Fitting a minibinder to an ArsR/SmtB transcription factor

The surface this binder covers runs from a group of helices onto neighbouring strands and a loop. It offers valine, leucine, tyrosine and tryptophan side chains to pack against, with polar and positively charged residues alongside. It belongs to an ArsR/SmtB family transcription factor from an unclassified Campylobacter. All structures and binding changes here are computed, not measured.

The target sequence is: MTELLKRISALNDETRIALTAFLIKNGPLCVCDMCRSFDMSQSRISRHLKILKEANLLKVKRVGTWAYYESNMDEELNKLIQSLDIPTPEFIQEEG

The starting minibinder, 83 residues long, is: QSLEAYMRESFEEARELARRLEAAGEGELEDESEDAVMAFLMAGPRELQAIGNGLFQAMMEDDPAEKKEILDEALALIREQLQ

In silico complex, binder last:
């Protein structure tokens, strides 16, 4: 699959669009922040994040066992995603 | 039923998940195993969260050498907790 087709495929999903929009607005975030904000039982965030990462739409910074995710899209694509006004959950940051 | 028993059982389960991830290599985990990793990420105790983050990173990593390094780090944390 070509690079462009991977990116189109990765964004052809309502959950993955919502995840990218969420990360543009609130990133960088650890996966626990994303799981907490999205309903973990329904979203299967690991699969979605892997698809987005393999399409080079996310970048990951690792600090020890912790990984932080953020958008790896250019400014034009970020603005396009935000302009879709896709509903995203409220960012929930809880430490315990 | 105690917090101590809960933690020990959780670390033992995490160790099993780490070994499954190691054995699977580039293969995919079952849905139930992925759900278990996600549950560790959402756990209250920080020790379980740290291990869950390590297992999640291993799940996301396709490079066998990096995956092994991540899993070894997670297994070391688990070993510390089970001592």
């Amino acid at each position: 699959m070509t690079e462009l087709l991977k990116r189109i495929s990765a964004l052809n999903d309502e959950t993955r669009i919502a995840l990218t929009a969420f990360l543009i607005k609130n990133g960088p975030l650890c996966v626990c922040d994303m799981c907490r904000s999205f309903d973990m039982s329904q979203s299967r965030i690991s699969r979605h994040l892997k698809i987005l990462k393999e399409a080079n739409l996310l970048k990951v910074k690792r600090v020890g066992t912790w990984a932080y995710y953020e958008s790896n899209m250019d400014e034009e694509l970020n603005k396009l995603i935000q302009s879709l006004d896709i509903p995203t959950p409220e960012f929930i940051q809880e430490e315990g | 039923q105690s917090l101590e028993a809960y933690m020990r059982e959780s670390f033992e389960e995490a160790r099993e998940l780490a070994r499954r991830l190691e054995a699977a290599g580039e293969g995919e985990l079952e849905d139930e195993s992925e759900d278990a990793v996600m549950a560790f990420l959402m756990a209250g105790p920080r020790e379980l969260q740290a291990i869950g983050n390590g297992l999640f990173q291993a799940m996301m990593e396709d490079d066998p050498a990096e995956k092994k390094e991540i899993l070894d780090e997670a297994l070391a944390l688990i070993r510390e907790q089970l001592q």

At the outset, the binder's third helix sets Phe56 against the target's Val31, Ser46, Leu49 and Tyr69, and gathers Gln49, Ala50 and Asn53 around target Trp66. Its second and fourth helices add further contacts. Each trial makes replacements in the incumbent, the best binder so far, and is compared with it.

What is N53Y/G54Q/M60I expected to do to binding? It likely impairs it severely. In the incumbent's third helix, Asn53 rests on target Trp66, Gly54 grazes target Thr65, and Met60 lies against target Leu49 and Lys50. The variant cannot be placed reliably. Extra bulk at 53 and 54 may crowd the interface, but no single replacement can be blamed.

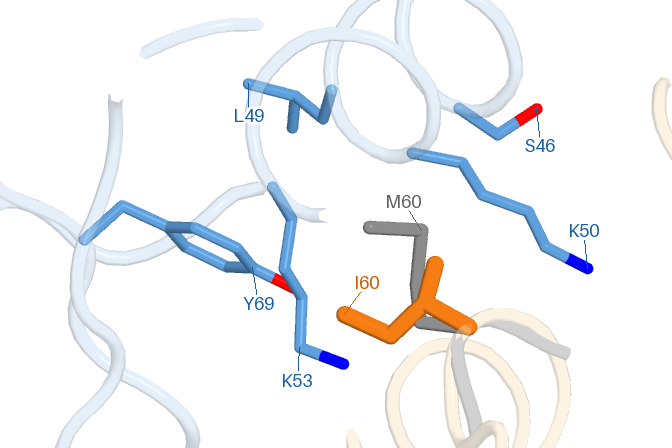
M60I, overlaid on the earlier pose near target Leu49 and Lys50, with the old side chain gray, the new one orange and target residues blue. Throughout, dashed lines are the polar contacts of just the one model drawn; the text counts only contacts that most of the models share.

Does Q57A/I78V weaken binding? No, it is predicted to strengthen it, and both replacements carry forward. Binder Gln57 packs against target Arg62 and Ala67 and hydrogen bonds to the target's Thr65 backbone, whereas alanine only brushes Ala67. Position 78, in the fourth helix, makes no lasting target contact either way. A smaller residue at 57 may let the third helix settle more comfortably, though the two effects cannot be separated.

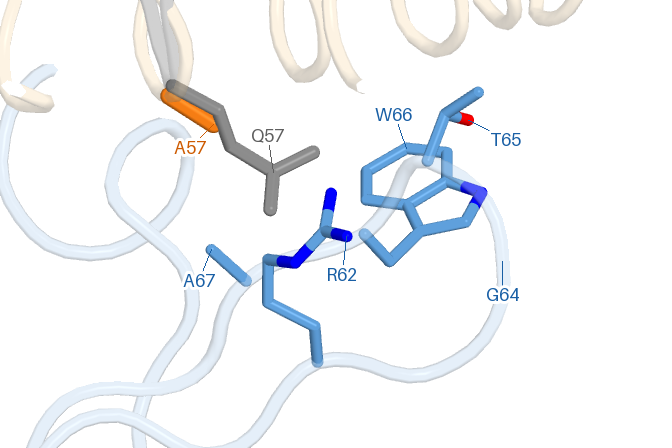
Q57A beside target Arg62, Thr65 and Ala67.

Does A50S raise binding? It doesn't; predicted binding is flat, and the incumbent stays. Serine keeps the alanine's backbone hydrogen bond to target Thr65 and its packing against target Trp66, and adds a hydrogen bond to that tryptophan. Meanwhile binder Glu73 loses a salt bridge to target Arg62, so gain and loss may cancel.

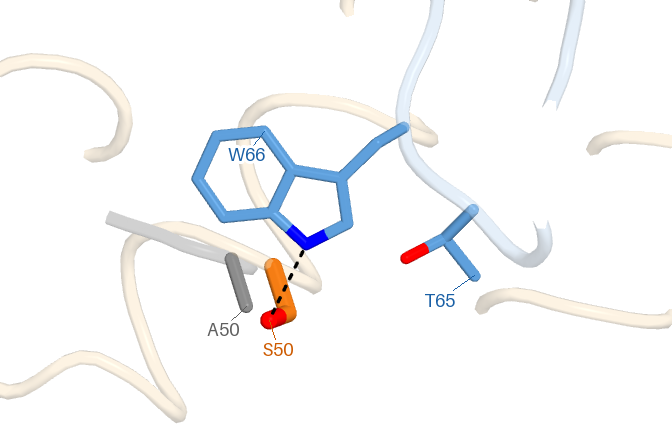
A50S with target Thr65 and Trp66.

Does M59K undermine what the incumbent does well? No, it improves modelled binding and is kept. The third helix's Met59 only skims target Ser46 and Lys50, while lysine hydrogen bonds to target Gln42 and makes a backbone hydrogen bond to Lys50. The binder's second helix gains packing against target Ser41 and Gln42, although salt bridges to target Arg44 and Lys50 disappear. A long side chain with a polar tip plausibly suits this polar patch.

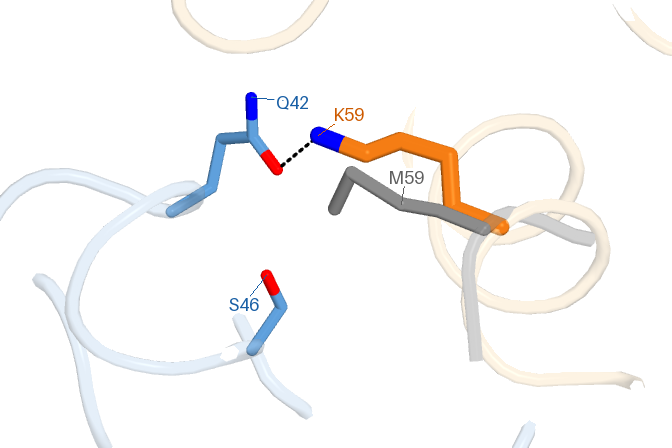
M59K near target Gln42 and Ser46.

Does L41V/N53M improve binding, or is it a liability? It is a serious predicted liability, leaving no dependable bound arrangement. The incumbent's Leu41, in the second helix, touches target Val31 and Gln42, and its Asn53 meets target Trp66. Valine may fall short of the surface, or methionine may fit poorly where a compact amide sits.

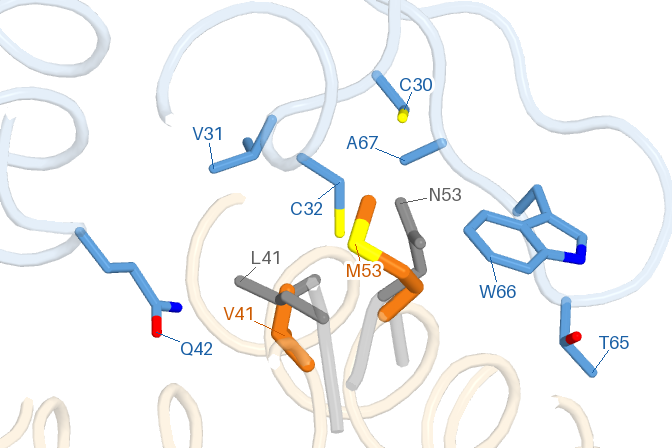
N53M and L41V among target Val31, Gln42 and Trp66.

With F56M/A74H swapped in, does the binder hold on any differently? Yes, its computed hold is far weaker, and its placement becomes uncertain. Binder Phe56 spans target Val31, Gln42, Ser46, Leu49 and Tyr69, a site that flexible methionine may fill less well than a flat ring. Histidine also adds bulk where the fourth helix's Ala74 just reaches target Thr65.

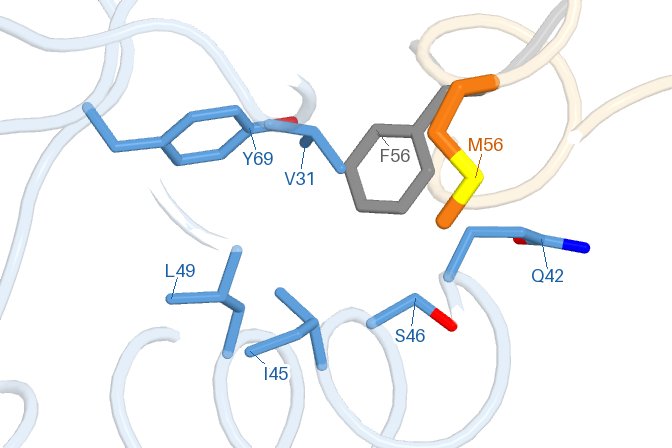
F56M facing target Val31, Leu49 and Tyr69.

How is S10V/R20A/E26L expected to compare with the incumbent? Binding likely improves, and all three carry forward. These positions, in the first helix and the following loop, have no persistent target contact before or after. Elsewhere, binder Met42 gains packing against target Val31 and Gln42, and binder Glu66 pairs with target Arg62, while the binder's Val37, Met38 and Leu41 each give up some packing. The effect seems indirect, and the contacts do not reveal its cause.

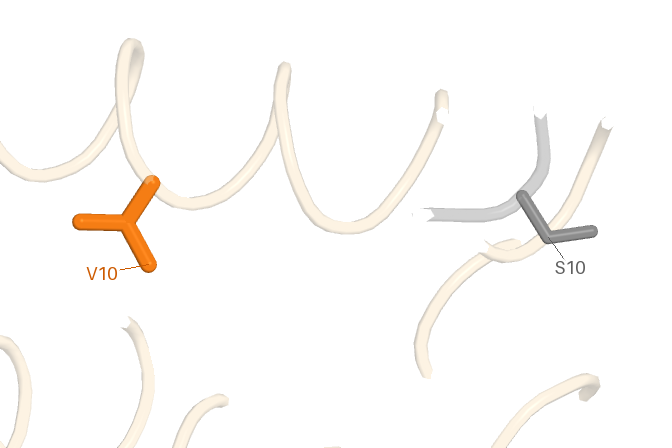
S10V, with the old binder overlaid on the new pose and no target residue near enough to draw.

Does M60W/E73Y weaken binding? Yes, the prediction is much worse. Tryptophan keeps the methionine's contacts with target Leu49 and Lys50 and also reaches target Lys53. Tyrosine lies against target Gly64 and Thr65 but gives up the glutamate's salt bridge to target Arg62. The added contact does not pay off, perhaps because one or both aromatic side chains fit awkwardly.

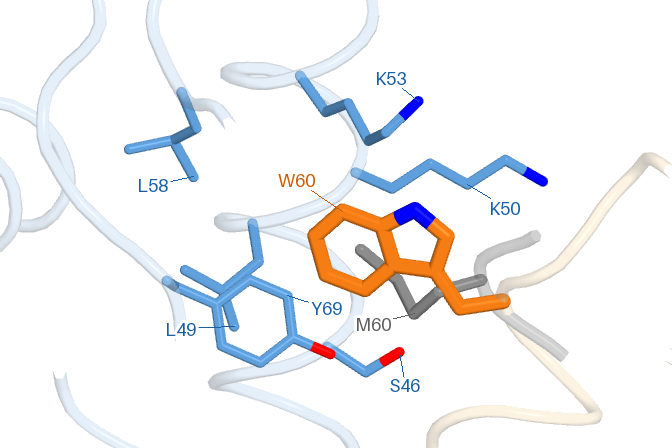
M60W beside target Leu49, Lys50 and Lys53.

Does M42H/F56Q/K59E raise binding? It doesn't; it sharply lowers predicted binding, and no convincing complex emerges. The incumbent's Met42 covers target Val31, Cys32 and Gln42, and its Phe56 fills the largely nonpolar site next door, so more polar residues probably sacrifice hydrophobic packing. The charge reversal is harder to judge, since binder Lys59 now only grazes target Lys50.

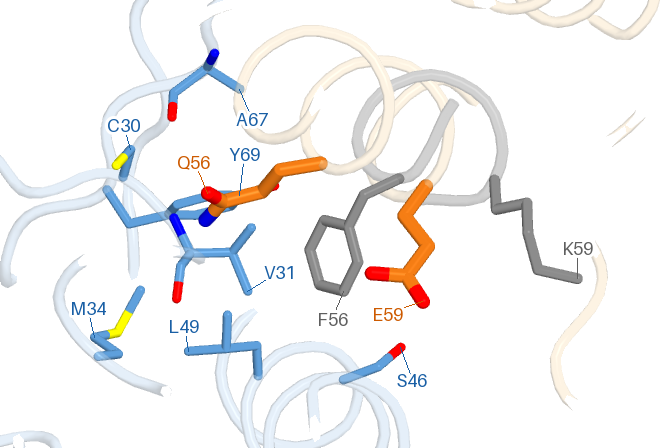
F56Q and K59E, overlaid on the earlier pose near target Val31, Leu49 and Tyr69.

Does A74P undermine the incumbent? No, it keeps pace in the prediction, though it is not adopted. Proline turns a glancing contact with target Thr65 into real packing, and binder Met60 reaches target Tyr69, but the binder's Glu69 and Glu73 lose their salt bridges to target Arg62. Proline often disrupts helices, yet this spot in the fourth appears to tolerate it.

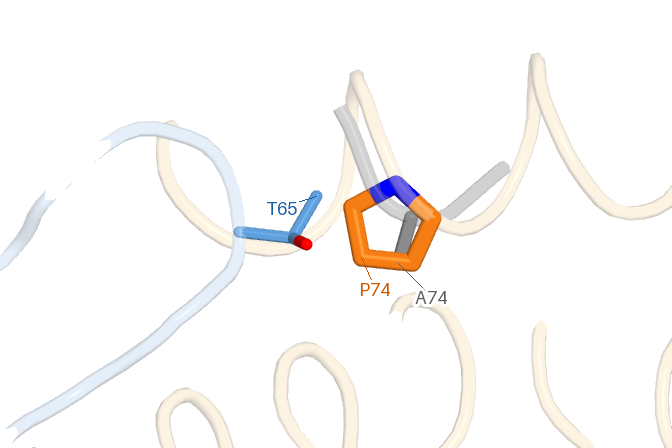
A74P next to target Thr65.

Is F56Y/D62V an improvement or a liability? It is a large computed liability, with no trustworthy pose to inspect. Tyrosine adds a hydroxyl to the ring that sits among target Val31, Leu49 and Tyr69, where it may lack room or a partner. Valine in the binder's loop also cannot replace Asp62's salt bridge to target Lys50. Either could account for the drop.

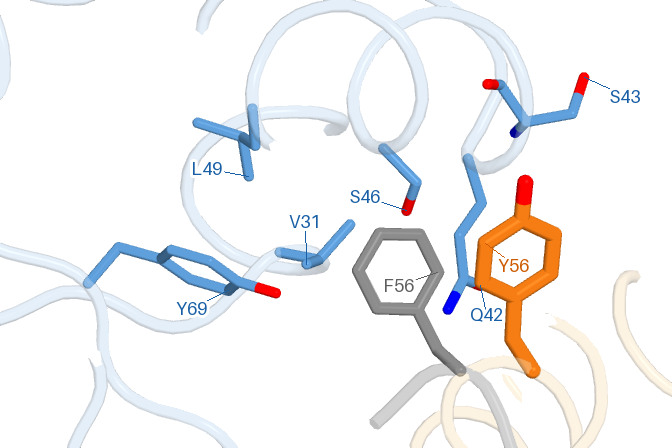
F56Y among target Val31, Gln42, Ser46, Leu49 and Tyr69.

Does swapping in F56I/K59Y/M60Q change the binder's hold? Yes, it is predicted to lose much of its grip. Isoleucine retains target Val31 and Gln42 but misses Ser46, Leu49 and Tyr69. Glutamine hydrogen bonds to the target's Ser46 backbone and stays against Lys50, yet also lets go of Leu49. Binder Tyr59 packs against target Lys50, while binder Met42 loses some packing. Uncovering the nonpolar patch is a likely cost.

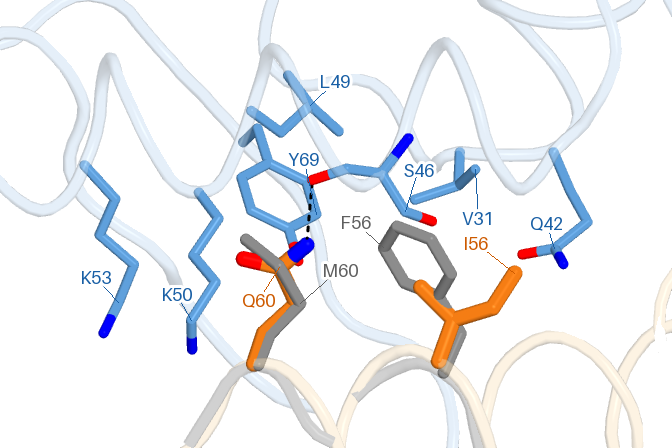
M60Q and F56I with target Val31, Ser46, Leu49 and Lys50.

What is the expected outcome of E73Q? Binding is likely comparable, so glutamate stays. Glutamine still touches target Gly64 and trades the salt bridge with target Arg62 for a hydrogen bond. This suggests that a polar partner is enough at this fourth-helix position, even without a charge.

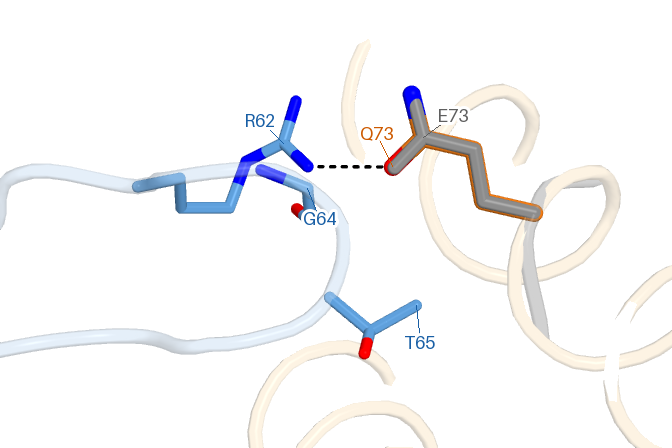
E73Q near target Arg62, Gly64 and Thr65.

Does R46H/A50L/E73Y weaken binding? Yes, heavily in the model, which finds no reliable placement. The incumbent's Arg46 brushes target Trp66, its Ala50 sits against target Thr65 and Trp66, and its Glu73 pairs with target Arg62. Since serine at 50 and glutamine at 73 are tolerated, the bulk of leucine or tyrosine is a more plausible problem than losing the charge at 73, though histidine may contribute.

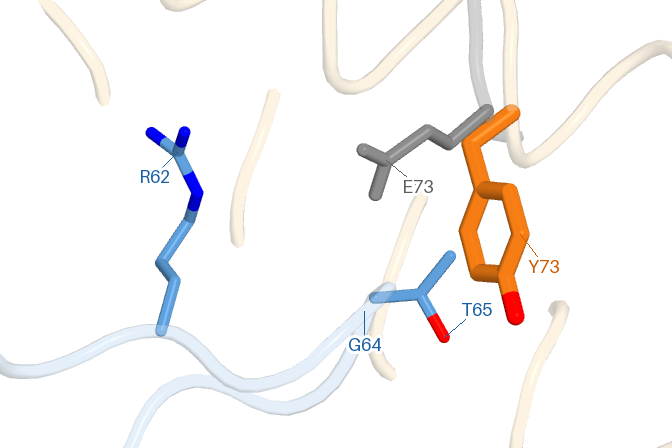
E73Y near target Arg62, Gly64 and Thr65.

Does N53L/I70W raise binding? It doesn't; expected binding falls steeply, and the pose is unresolved. Binder Asn53 both touches target Trp66 and, in this incumbent, hydrogen bonds to the target's Ala67 backbone, which a leucine side chain cannot do. Tryptophan may also be too large where the fourth helix's Ile70 leans on target Arg62.

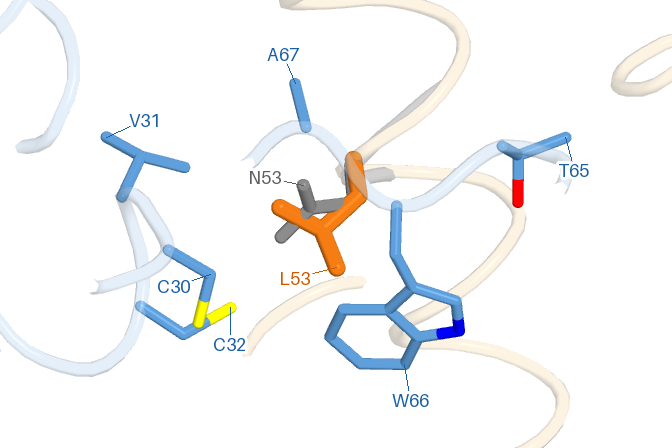
N53L, overlaid on the earlier pose beside target Trp66 and Ala67.

Does M42L undermine the incumbent's strengths? No, it builds on them, with better predicted binding, and becomes the incumbent. Leucine on the second helix meets the same target residues as methionine, Val31, Cys32 and Gln42, and binder Gln49 gains contact with Cys32. The branched, less flexible side chain may fill this spot more snugly while staying hydrophobic.

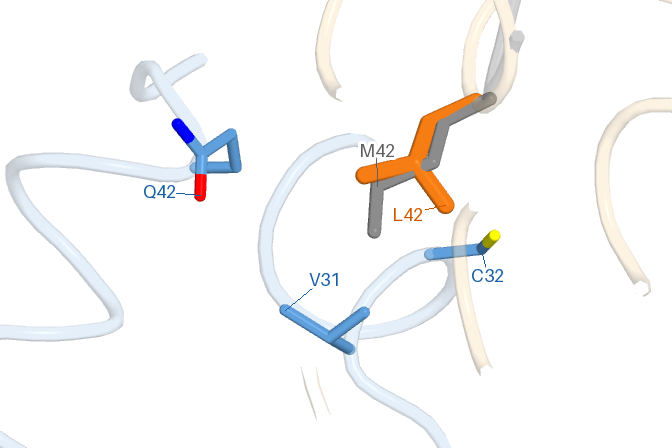
M42L against target Val31, Cys32 and Gln42.

Does A76E/Q81L help binding or hurt it? Neither; it is neutral in the model and is left behind. Neither fourth-helix position engages the target consistently, before or after. Binder Leu77 loses its contact with target Thr65 at little apparent cost.

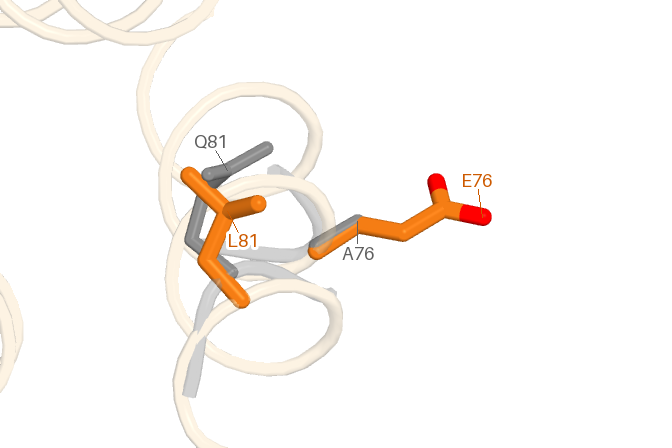
A76E and Q81L, with no target residue close enough to show.

With D35E/Q49I/A50L, does the binder hold on any differently? Yes, its modelled hold is much poorer. On the second helix, glutamate hydrogen bonds to target Ser41 and Ser43 in place of aspartate's bond to target Gln42. Isoleucine keeps target Trp66 but loses glutamine's contact with target Cys32 and hydrogen bond to target Glu94. Leucine preserves alanine's contacts, and binder Asn53 gains a bond to the target's Ala67 backbone. The lost contacts or the bulk at 50 may be responsible.

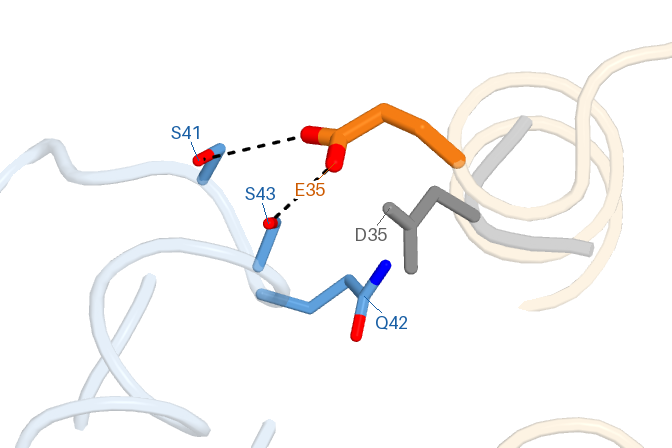
D35E beside target Ser41, Gln42 and Ser43.

What should we expect from A39L/A57M/M60Y? Binding is likely far worse, with no credible bound pose. The incumbent's Ala39 lightly touches target Gln42, its Ala57 skims target Ala67 and Tyr69, and its Met60 covers target Leu49 and Lys50. All three replacements add volume facing the target and may push the surfaces apart.

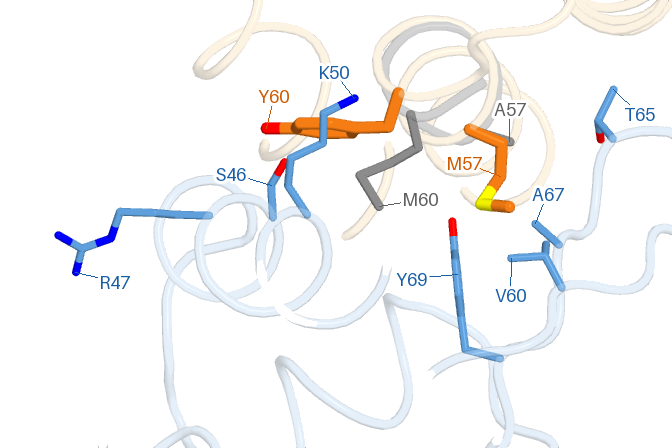
M60Y and A57M, overlaid on the earlier pose near target Lys50, Ala67 and Tyr69.

The best design overall carries S10V/R20A/E26L/M42L/Q57A/M59K/I78V. It is predicted to bind far better than the start, with a confidently modelled interface.

Its sequence is: QSLEAYMREVFEEARELARALEAAGLGELEDESEDAVMAFLLAGPRELQAIGNGLFAAKMEDDPAEKKEILDEALALVREQLQ

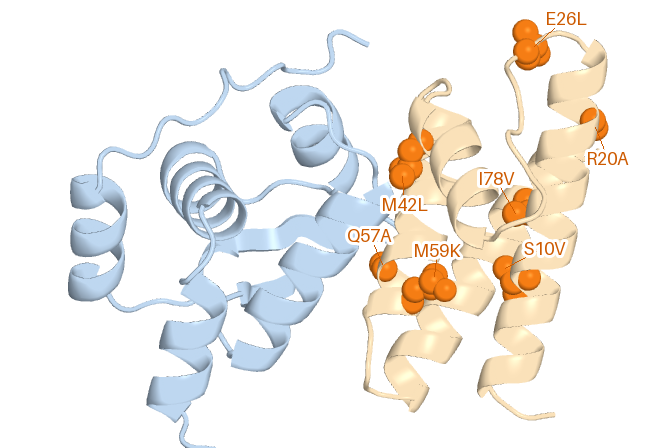
The final complex, with the target pale blue, the binder pale orange and side chains that differ from the start as orange spheres.

Against this target, the predictions favor a hydrophobic centre on the binder: Phe56 against target Val31, Leu49 and Tyr69, Met60 against target Leu49 and Lys50, and Leu42 against target Val31 and Cys32. Around target Thr65 and Trp66, they favor the binder's polar Gln49 and Asn53 and small residues at 50, 54 and 57. At the edges, lysine is preferred to methionine at binder position 59, binder Asp35 hydrogen bonds to target Gln42, binder Asp62 pairs with target Lys53, and the binder's Glu66, Glu69 and Glu73 meet target Arg62, although glutamine also serves at 73.

The predictions discourage replacing the binder's Phe56 or Met60, putting a larger or greasier residue at 53, and adding much bulk at 50, 54, 57, 70 or 73. Those warnings all come from combined replacements, so they are less certain position by position than the isolated gains from leucine at 42 and lysine at 59.